The starting design is a 68-residue minibinder set against a largely helical patch of a HEPN domain-containing protein from Candidatus Woesearchaeota. Every structure and binding effect described here is predicted by computation, not measured.

Target sequence: MEEFHQALEDAHRSIRIADHLISVTYPMVGDKKLFISILRNIFNAFKCCVDALVFYDEKRGSPLSAGGRASFEERLSLFSINLTARYNISPAFAKLINEIREILLEHRKSPVEFVRHNRVIICSESYKLRVLSEAQLKEYIRRARELMQTIARCVT

Starting binder: MSREEEIEELREELVEVLIERFIAAGMDPEYARASARIVAEIYDDLEPAYDAGESASEIAERIFRGNR

This is the structural model for those sequences.
Amino acid sequence: MEEFHQALEDAHRSIRIADHLISVTYPMVGDKKLFISILRNIFNAFKCCVDALVFYDEKRGSPLSAGGRASFEERLSLFSINLTARYNISPAFAKLINEIREILLEHRKSPVEFVRHNRVIICSESYKLRVLSEAQLKEYIRRARELMQTIARCVT
Amino acid sequence: MSREEEIEELREELVEVLIERFIAAGMDPEYARASARIVAEIYDDLEPAYDAGESASEIAERIFRGNR
Repeated sequence: MEEFHQALEDAHRSIRIADHLISVTYPMVGDKKLFISILRNIFNAFKCCVDALVFYDEKRGSPLSAGGRASFEERLSLFSINLTARYNISPAFAKLINEIREILLEHRKSPVEFVRHNRVIICSESYKLRVLSEAQLKEYIRRARELMQTIARCVT
Repeated sequence: MSREEEIEELREELVEVLIERFIAAGMDPEYARASARIVAEIYDDLEPAYDAGESASEIAERIFRGNR
């Protein structure tokens, strides 16, 4: 199986797990600490989507290839600057991916979280607050599925 | 076996019980396994439950009541 096909399959799996966690598991157990785990699956879906398009573009012999040892940050930069335009993908996806990455980084650096009013609040090292809600997670899932489907059409 | 090892053994038992409970609730086995591992991982009260002598089944009942 080609690297970009595998990356798309991994994106699909991550989206399905995130969707099932928010739509089925969370209603059963009611634990809002699941929200961070759901967000991690959403981010992995986006990362796999970026990787799929990068791998596909490299396979086509693109002169803009990031190379096999490029970091995700470098692949995201290539995606944001070059590949969205080349494949007619909204640049808003790159902004969204960076937003999610920042939330997860803030949580990892300072994993202080509070549950208030059906929301998870993440306190950053700089005391900046980030808020996660069920509705926000569902919207992120919708956007990840949208990107995955767009890329699947590009690389078929 | 150390206390830490016994607590992690209880976590693995909890995963197995949660898988069974999720499947019984109609969840596809793949999703049940993923859900059970995540729910068991985030369960903050595992050490107190271990100290209280609770079984994995008792912990799972608490989780499904919606109490944390």

The binder's second helix supplies much of the interface. Its Glu30 forms a salt bridge with target Arg13, Tyr31 rests against Arg16 and His20, Ala34 meets Ile17, and Ser35 hydrogen-bonds to Thr25. Further along, Ile38 touches target Leu21, and Ile42 touches Asp31, Lys33 and Leu34.

Elsewhere, binder Phe22, Ala25, Met27 and Ile63 gather around the target's Met28 and Val29, while binder Asp44 pairs with target Lys33. Each variant makes its substitutions in the incumbent, the best design so far, and is compared with it.

## Variant 1: M27Q and A34K

Q: Do M27Q and A34K together strengthen, weaken or preserve binding?

A: They greatly weaken it, by this prediction. In the binder's loop, Met27 lies against target His20 and Met28. Gln27 hydrogen-bonds to His20 and Thr25 and touches Val24, but leaves Met28. Lys34 still meets target Ile17, bringing a charge to a hydrophobic contact. Either substitution could be responsible.

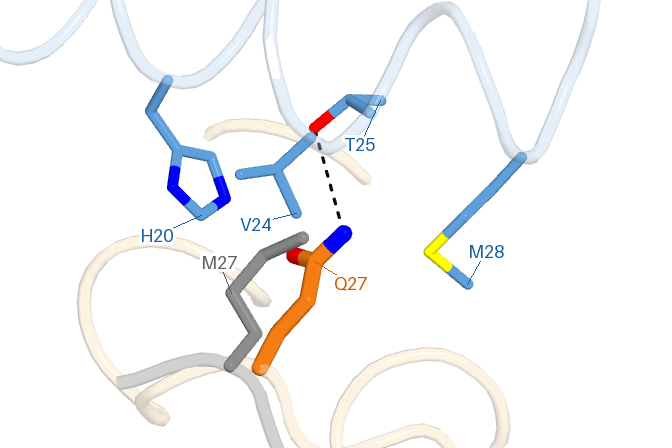
M27Q near target His20, Val24, Thr25 and Met28, with the old side chain gray, the new one orange and target residues blue. These views use one predicted model apiece and draw its polar contacts as dashes; the text goes by what most predictions agree on, which may be fewer bonds.

## Variant 2: M27R and I42L

Q: In which direction does binding move with M27R and I42L?

A: Sharply downward, as modelled. The binder gains a charge in its loop and loses the beta-branched side chain beside target Asp31, Lys33 and Leu34. The variant cannot be placed reliably on the target, so its contacts offer no explanation.

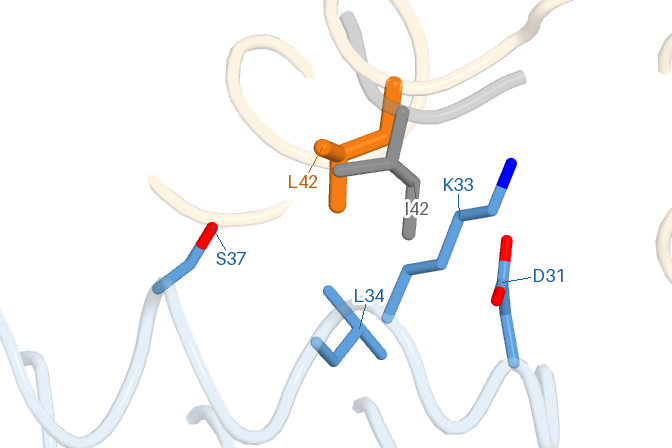
I42L with target Asp31, Lys33, Leu34 and Ser37.

## Variant 3: D44P

Q: Does D44P bring stronger binding than the incumbent's?

A: No, predicted binding weakens. The binder's Asp44, in a loop, forms a salt bridge with target Lys33, whereas proline only grazes that lysine. The missing negative charge is a likely cause, though proline also constrains the backbone.

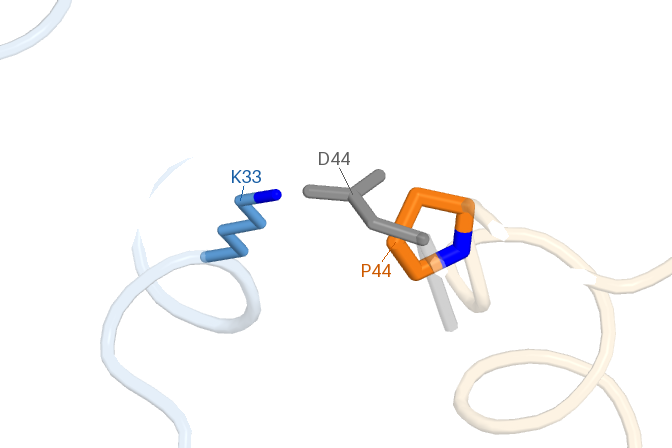
D44P beside target Lys33.

## Variant 4: D44Y

Q: Would D44Y be preferred over the incumbent for engaging the target?

A: No, the incumbent is expected to bind better. Tyrosine gives up the salt bridge to target Lys33 and finds no lasting partner. Two very different uncharged replacements both fall short, suggesting that the charge pair matters.

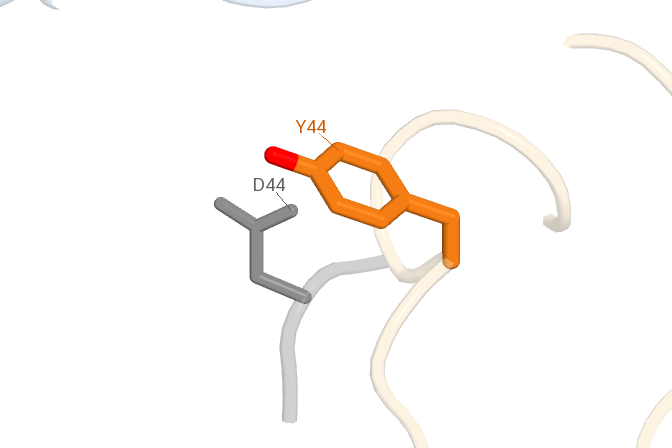
D44Y, with the old binder laid onto the new pose and no target residue close enough to draw.

## Variant 5: F22A

Q: Is F22A harmful or helpful to the complex?

A: Very harmful, in the prediction. From the binder's first helix, Phe22 spans target Thr25, Met28 and Val29. With alanine there, no dependable binding arrangement emerges. The ring plausibly anchors the binder on this mostly nonpolar patch.

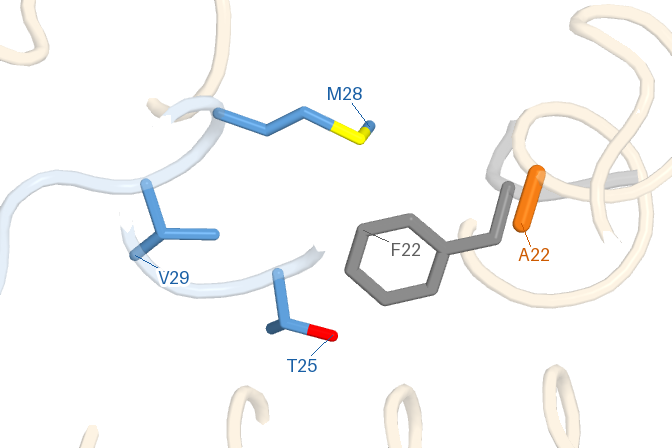
F22A with target Thr25, Met28 and Val29.

## Variant 6: Y31N

Q: Can I order Y31N without worrying about losing binding?

A: No, predicted binding drops steeply. The binder's Tyr31 lies against target Arg16 and His20, both good partners for an aromatic ring. Asparagine keeps only His20, probably because it is too short to cover the same surface.

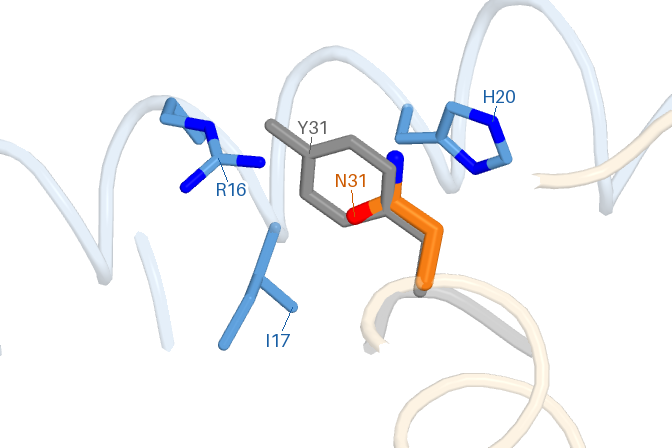
Y31N with target Arg16, Ile17 and His20.

## Variant 7: I63L

Q: What is your best estimate of how I63L affects binding?

A: It weakens binding greatly, by this estimate. Ile63, on the binder's fourth helix, sits against target Val29, which leucine merely brushes. The two side chains share size and hydrophobicity, so the branching pattern seems to matter.

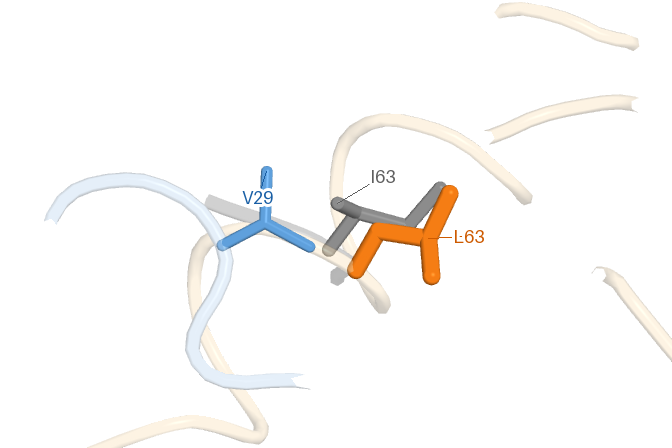
I63L beside target Val29.

## Variant 8: I42V

Q: For I42V, what is the direction of any change in binding?

A: Upward: computed binding improves, and this variant becomes the incumbent. Valine stays against target Lys33 but drops isoleucine's contacts with Asp31 and Leu34. Lost contacts do not explain a gain, though a shorter branched side chain may let the second helix settle more comfortably.

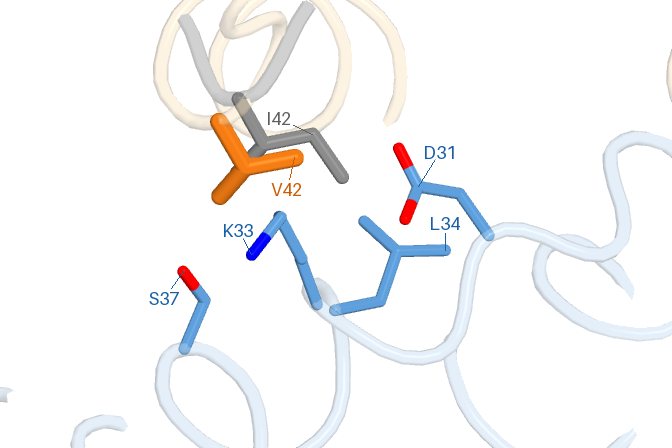
I42V with target Asp31, Lys33, Leu34 and Ser37.

## Variant 9: E30M and V39A

Q: Do E30M and V39A bring about stronger binding?

A: No, modelled binding is much weaker. In the incumbent, Glu30 forms salt bridges with target Arg13 and Arg16, while uncharged methionine only skims Arg16. Binder Val39 rests on target Leu34, which alanine hardly reaches. Binder Phe22 also loses target Thr25, although Met27 picks it up. Lost charge pairing and lost packing could both contribute.

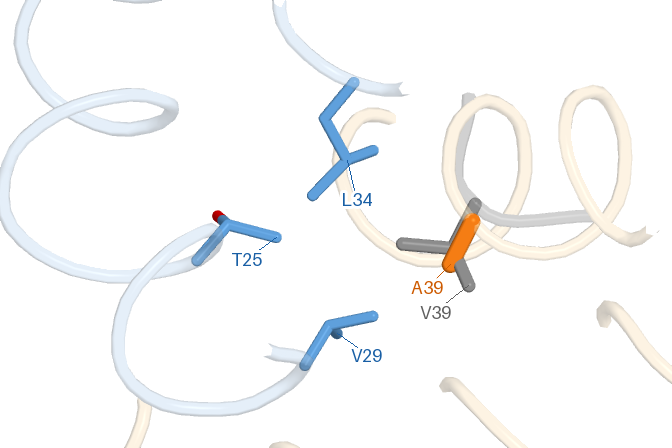
V39A with target Thr25, Val29 and Leu34.

## Variant 10: F22L

Q: Would F22L be preferred over the incumbent?

A: No, the incumbent is predicted to bind far better. Leucine keeps target Thr25 and Met28 but misses Val29. Some contacts form elsewhere, yet binder Ser35 loses its hydrogen bond to Thr25 and Met27 leaves Met28. Taken with F22A, this suggests that the site needs the ring's size and shape as well as hydrophobicity.

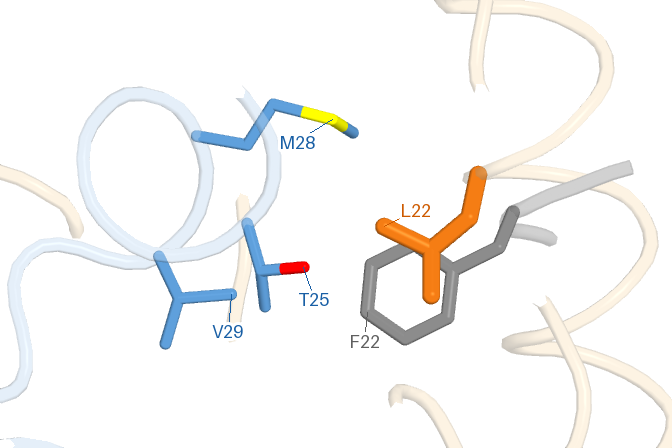
F22L with target Thr25, Met28 and Val29.

## Variant 11: I38T

Q: Does I38T harm or help the complex?

A: It helps, by prediction, and joins I42V in the incumbent. Threonine keeps isoleucine's contact with target Leu21 and adds Leu34. Binder Ser35 gains a hydrogen bond to target His20 and Met27 reaches Thr25, while Glu30 loses Arg13 and Asn67 leaves target Gly30. A smaller beta-branched residue may allow better seating despite being more polar.

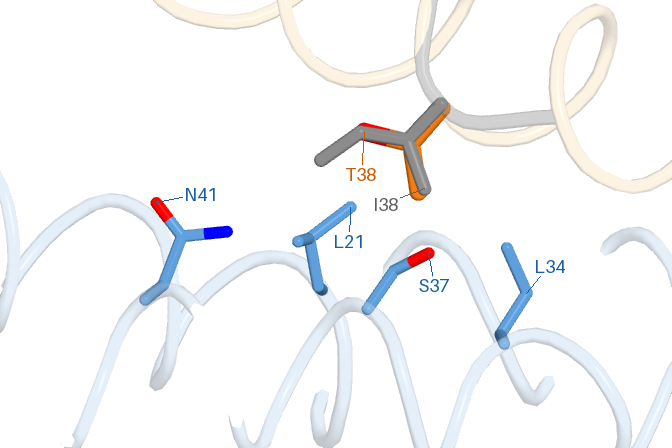
I38T with target Leu21, Leu34, Ser37 and Asn41.

## Variant 12: M27L and A34K

Q: Can I order M27L with A34K and expect to keep binding?

A: No, a large drop is predicted. The incumbent's Met27 touches target His20, Thr25 and Met28, and its Ala34 lightly meets Ile17. The variant's position on the target is too uncertain to read new contacts. Both Lys34 variants fare badly, perhaps because a positive charge suits neither Ile17 nor the nearby arginines, but both also replace Met27.

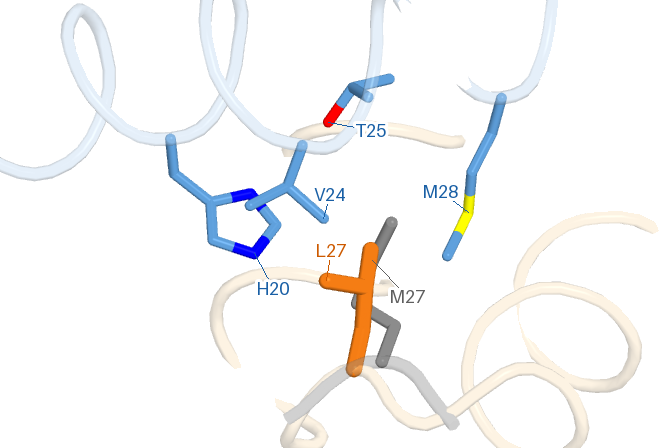
M27L near target His20, Val24, Thr25 and Met28, with the variant laid onto the earlier design's pose.

## Variant 13: Y31W

Q: Does Y31W strengthen, weaken or preserve binding?

A: It weakens it, by this estimate. Tryptophan retains target Arg16 and His20 and adds Ile17, while binder Phe64 reaches target Val29. However, the hydrogen bond that the incumbent's Tyr31 makes to Arg16 disappears. Alongside Y31N, this suggests that tyrosine's combination of ring and hydroxyl fits best.

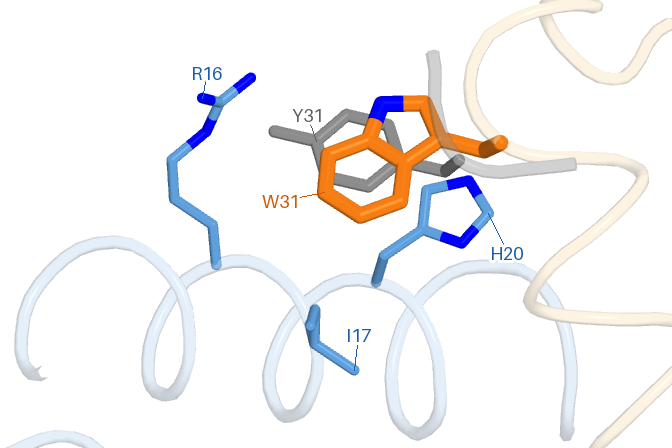
Y31W with target Arg16, Ile17 and His20.

## Variant 14: E6M

Q: Which way does binding move with E6M?

A: Neither way appreciably, as computed, so the incumbent stays. Position 6, early in the binder's first helix, makes no persistent target contact as glutamate or methionine, which probably explains the indifference.

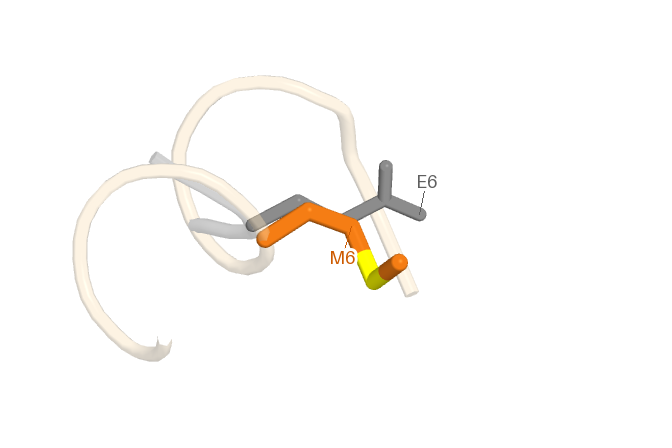
E6M, with no target residue close enough to draw.

## Variant 15: A34I and F64L

Q: Do A34I and F64L give stronger binding than the incumbent's?

A: Yes, stronger binding is predicted, and both are carried forward. Binder Ile34 turns alanine's glancing contact with target Ile17 into proper hydrophobic packing, and Tyr31 now reaches Ile17 too. On the fourth helix, Leu64 brushes target Met28 and Val29, where Phe64 has no consistent contact. Binder Glu30 switches from Arg16 to Arg13, and Met27 lets go of Thr25 and Met28. Better coverage of Ile17 is a plausible reason, but neither substitution is tested alone.

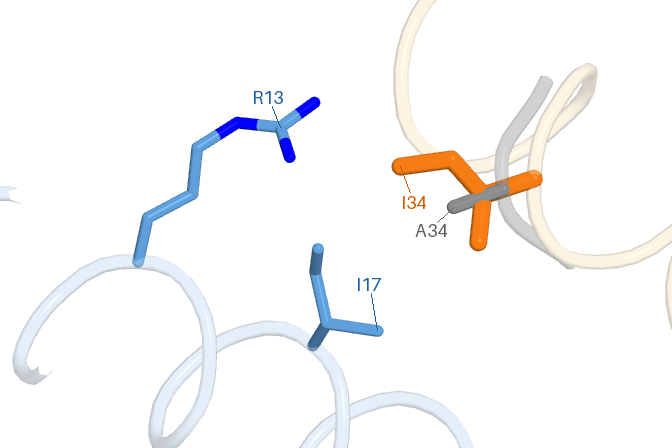
A34I with target Arg13 and Ile17.

## Variant 16: R68Q

Q: Would R68Q be preferred for engaging the target?

A: No, neither design is expected to bind noticeably better, so Arg68 stays. The binder's terminal residue has no stable target partner as arginine or glutamine. Neighbouring Asn67 gains a hydrogen bond to the backbone of target Gly30, without evident benefit.

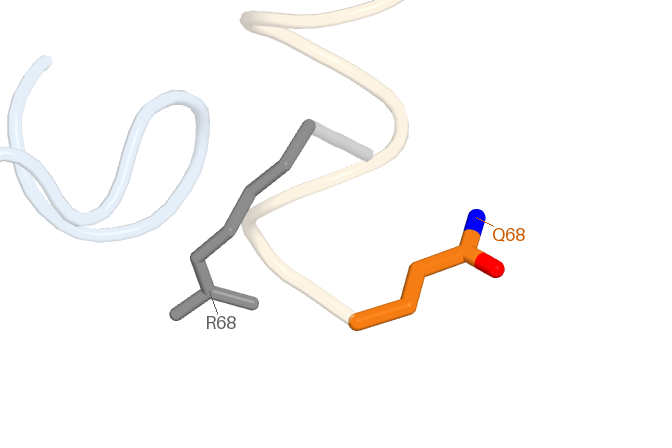
R68Q, with the old binder laid onto the new pose and no target residue near enough to draw.

## Variant 17: E9Q

Q: Is E9Q harmful or helpful?

A: Neither; it is roughly neutral in the prediction and is not kept. Neither glutamate nor glutamine at this position in the binder's first helix engages the target, so removing the charge appears to matter little.

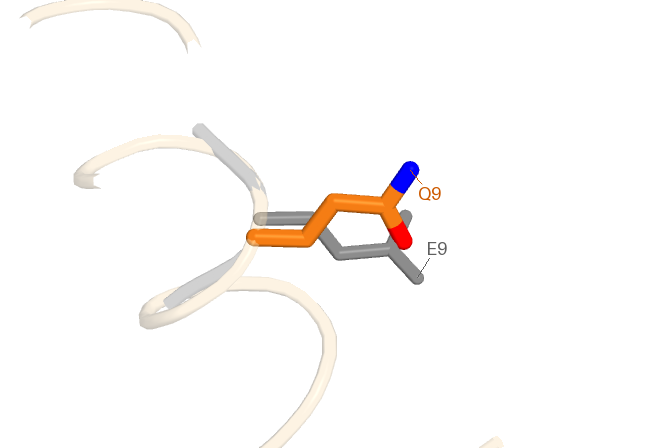
E9Q, with no target residue close enough to draw.

## Variant 18: E61D and R68Q

Q: Can I order E61D with R68Q without worrying about losing binding?

A: Yes, predicted binding holds about steady, and the incumbent remains. Position 61, on the binder's fourth helix, stays clear of the target with either acidic residue. Gln68 just grazes target Met28, apparently too lightly to count.

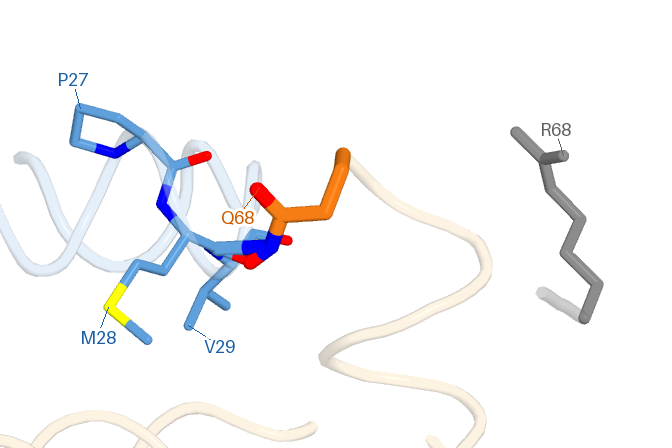
R68Q near target Pro27, Met28 and Val29, with the old binder laid onto the new pose.

## The final design

The overall best is variant 15, carrying A34I, I38T, I42V and F64L. It is predicted to bind far better than the starting design, with a confidently modelled interface.

Final binder: MSREEEIEELREELVEVLIERFIAAGMDPEYARISARTVAEVYDDLEPAYDAGESASEIAERILRGNR

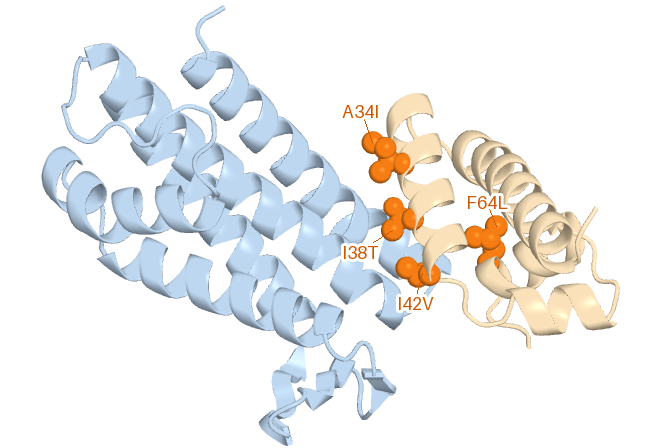
The final complex, with the target pale blue, the binder pale orange and side chains that differ from the start as orange spheres.

## What this target wants

At the target's Met28 and Val29, the predictions favor precisely shaped hydrophobic side chains: the ring of binder Phe22 and the beta-branched Ile63. Even leucine is a costly replacement for either.

Along the binder's second helix, they favor Tyr31 against target Arg16, Ile17 and His20, and the compact, beta-branched Thr38 and Val42 against target Leu21, Lys33 and Leu34. Binder Ser35 keeps its hydrogen bond to target Thr25. Ile34 offers a hydrophobic match for target Ile17, though its benefit is seen only together with Leu64.

At the ends of the interface, they favor acidic residues facing the target's basic ones: Asp44 for Lys33 and, less certainly, Glu30 for Arg13. Glu30, Val39 and Met27 are changed only in paired substitutions, all unfavorable, so keeping them is prudent although their individual worth is unresolved.

The predictions argue against shrinking Phe22, replacing Tyr31, removing the charge at binder position 44 and, tentatively, placing lysine at position 34. The substitutions tried at binder positions 6, 9, 61 and 68, which have little or no target contact, offer no predicted gain.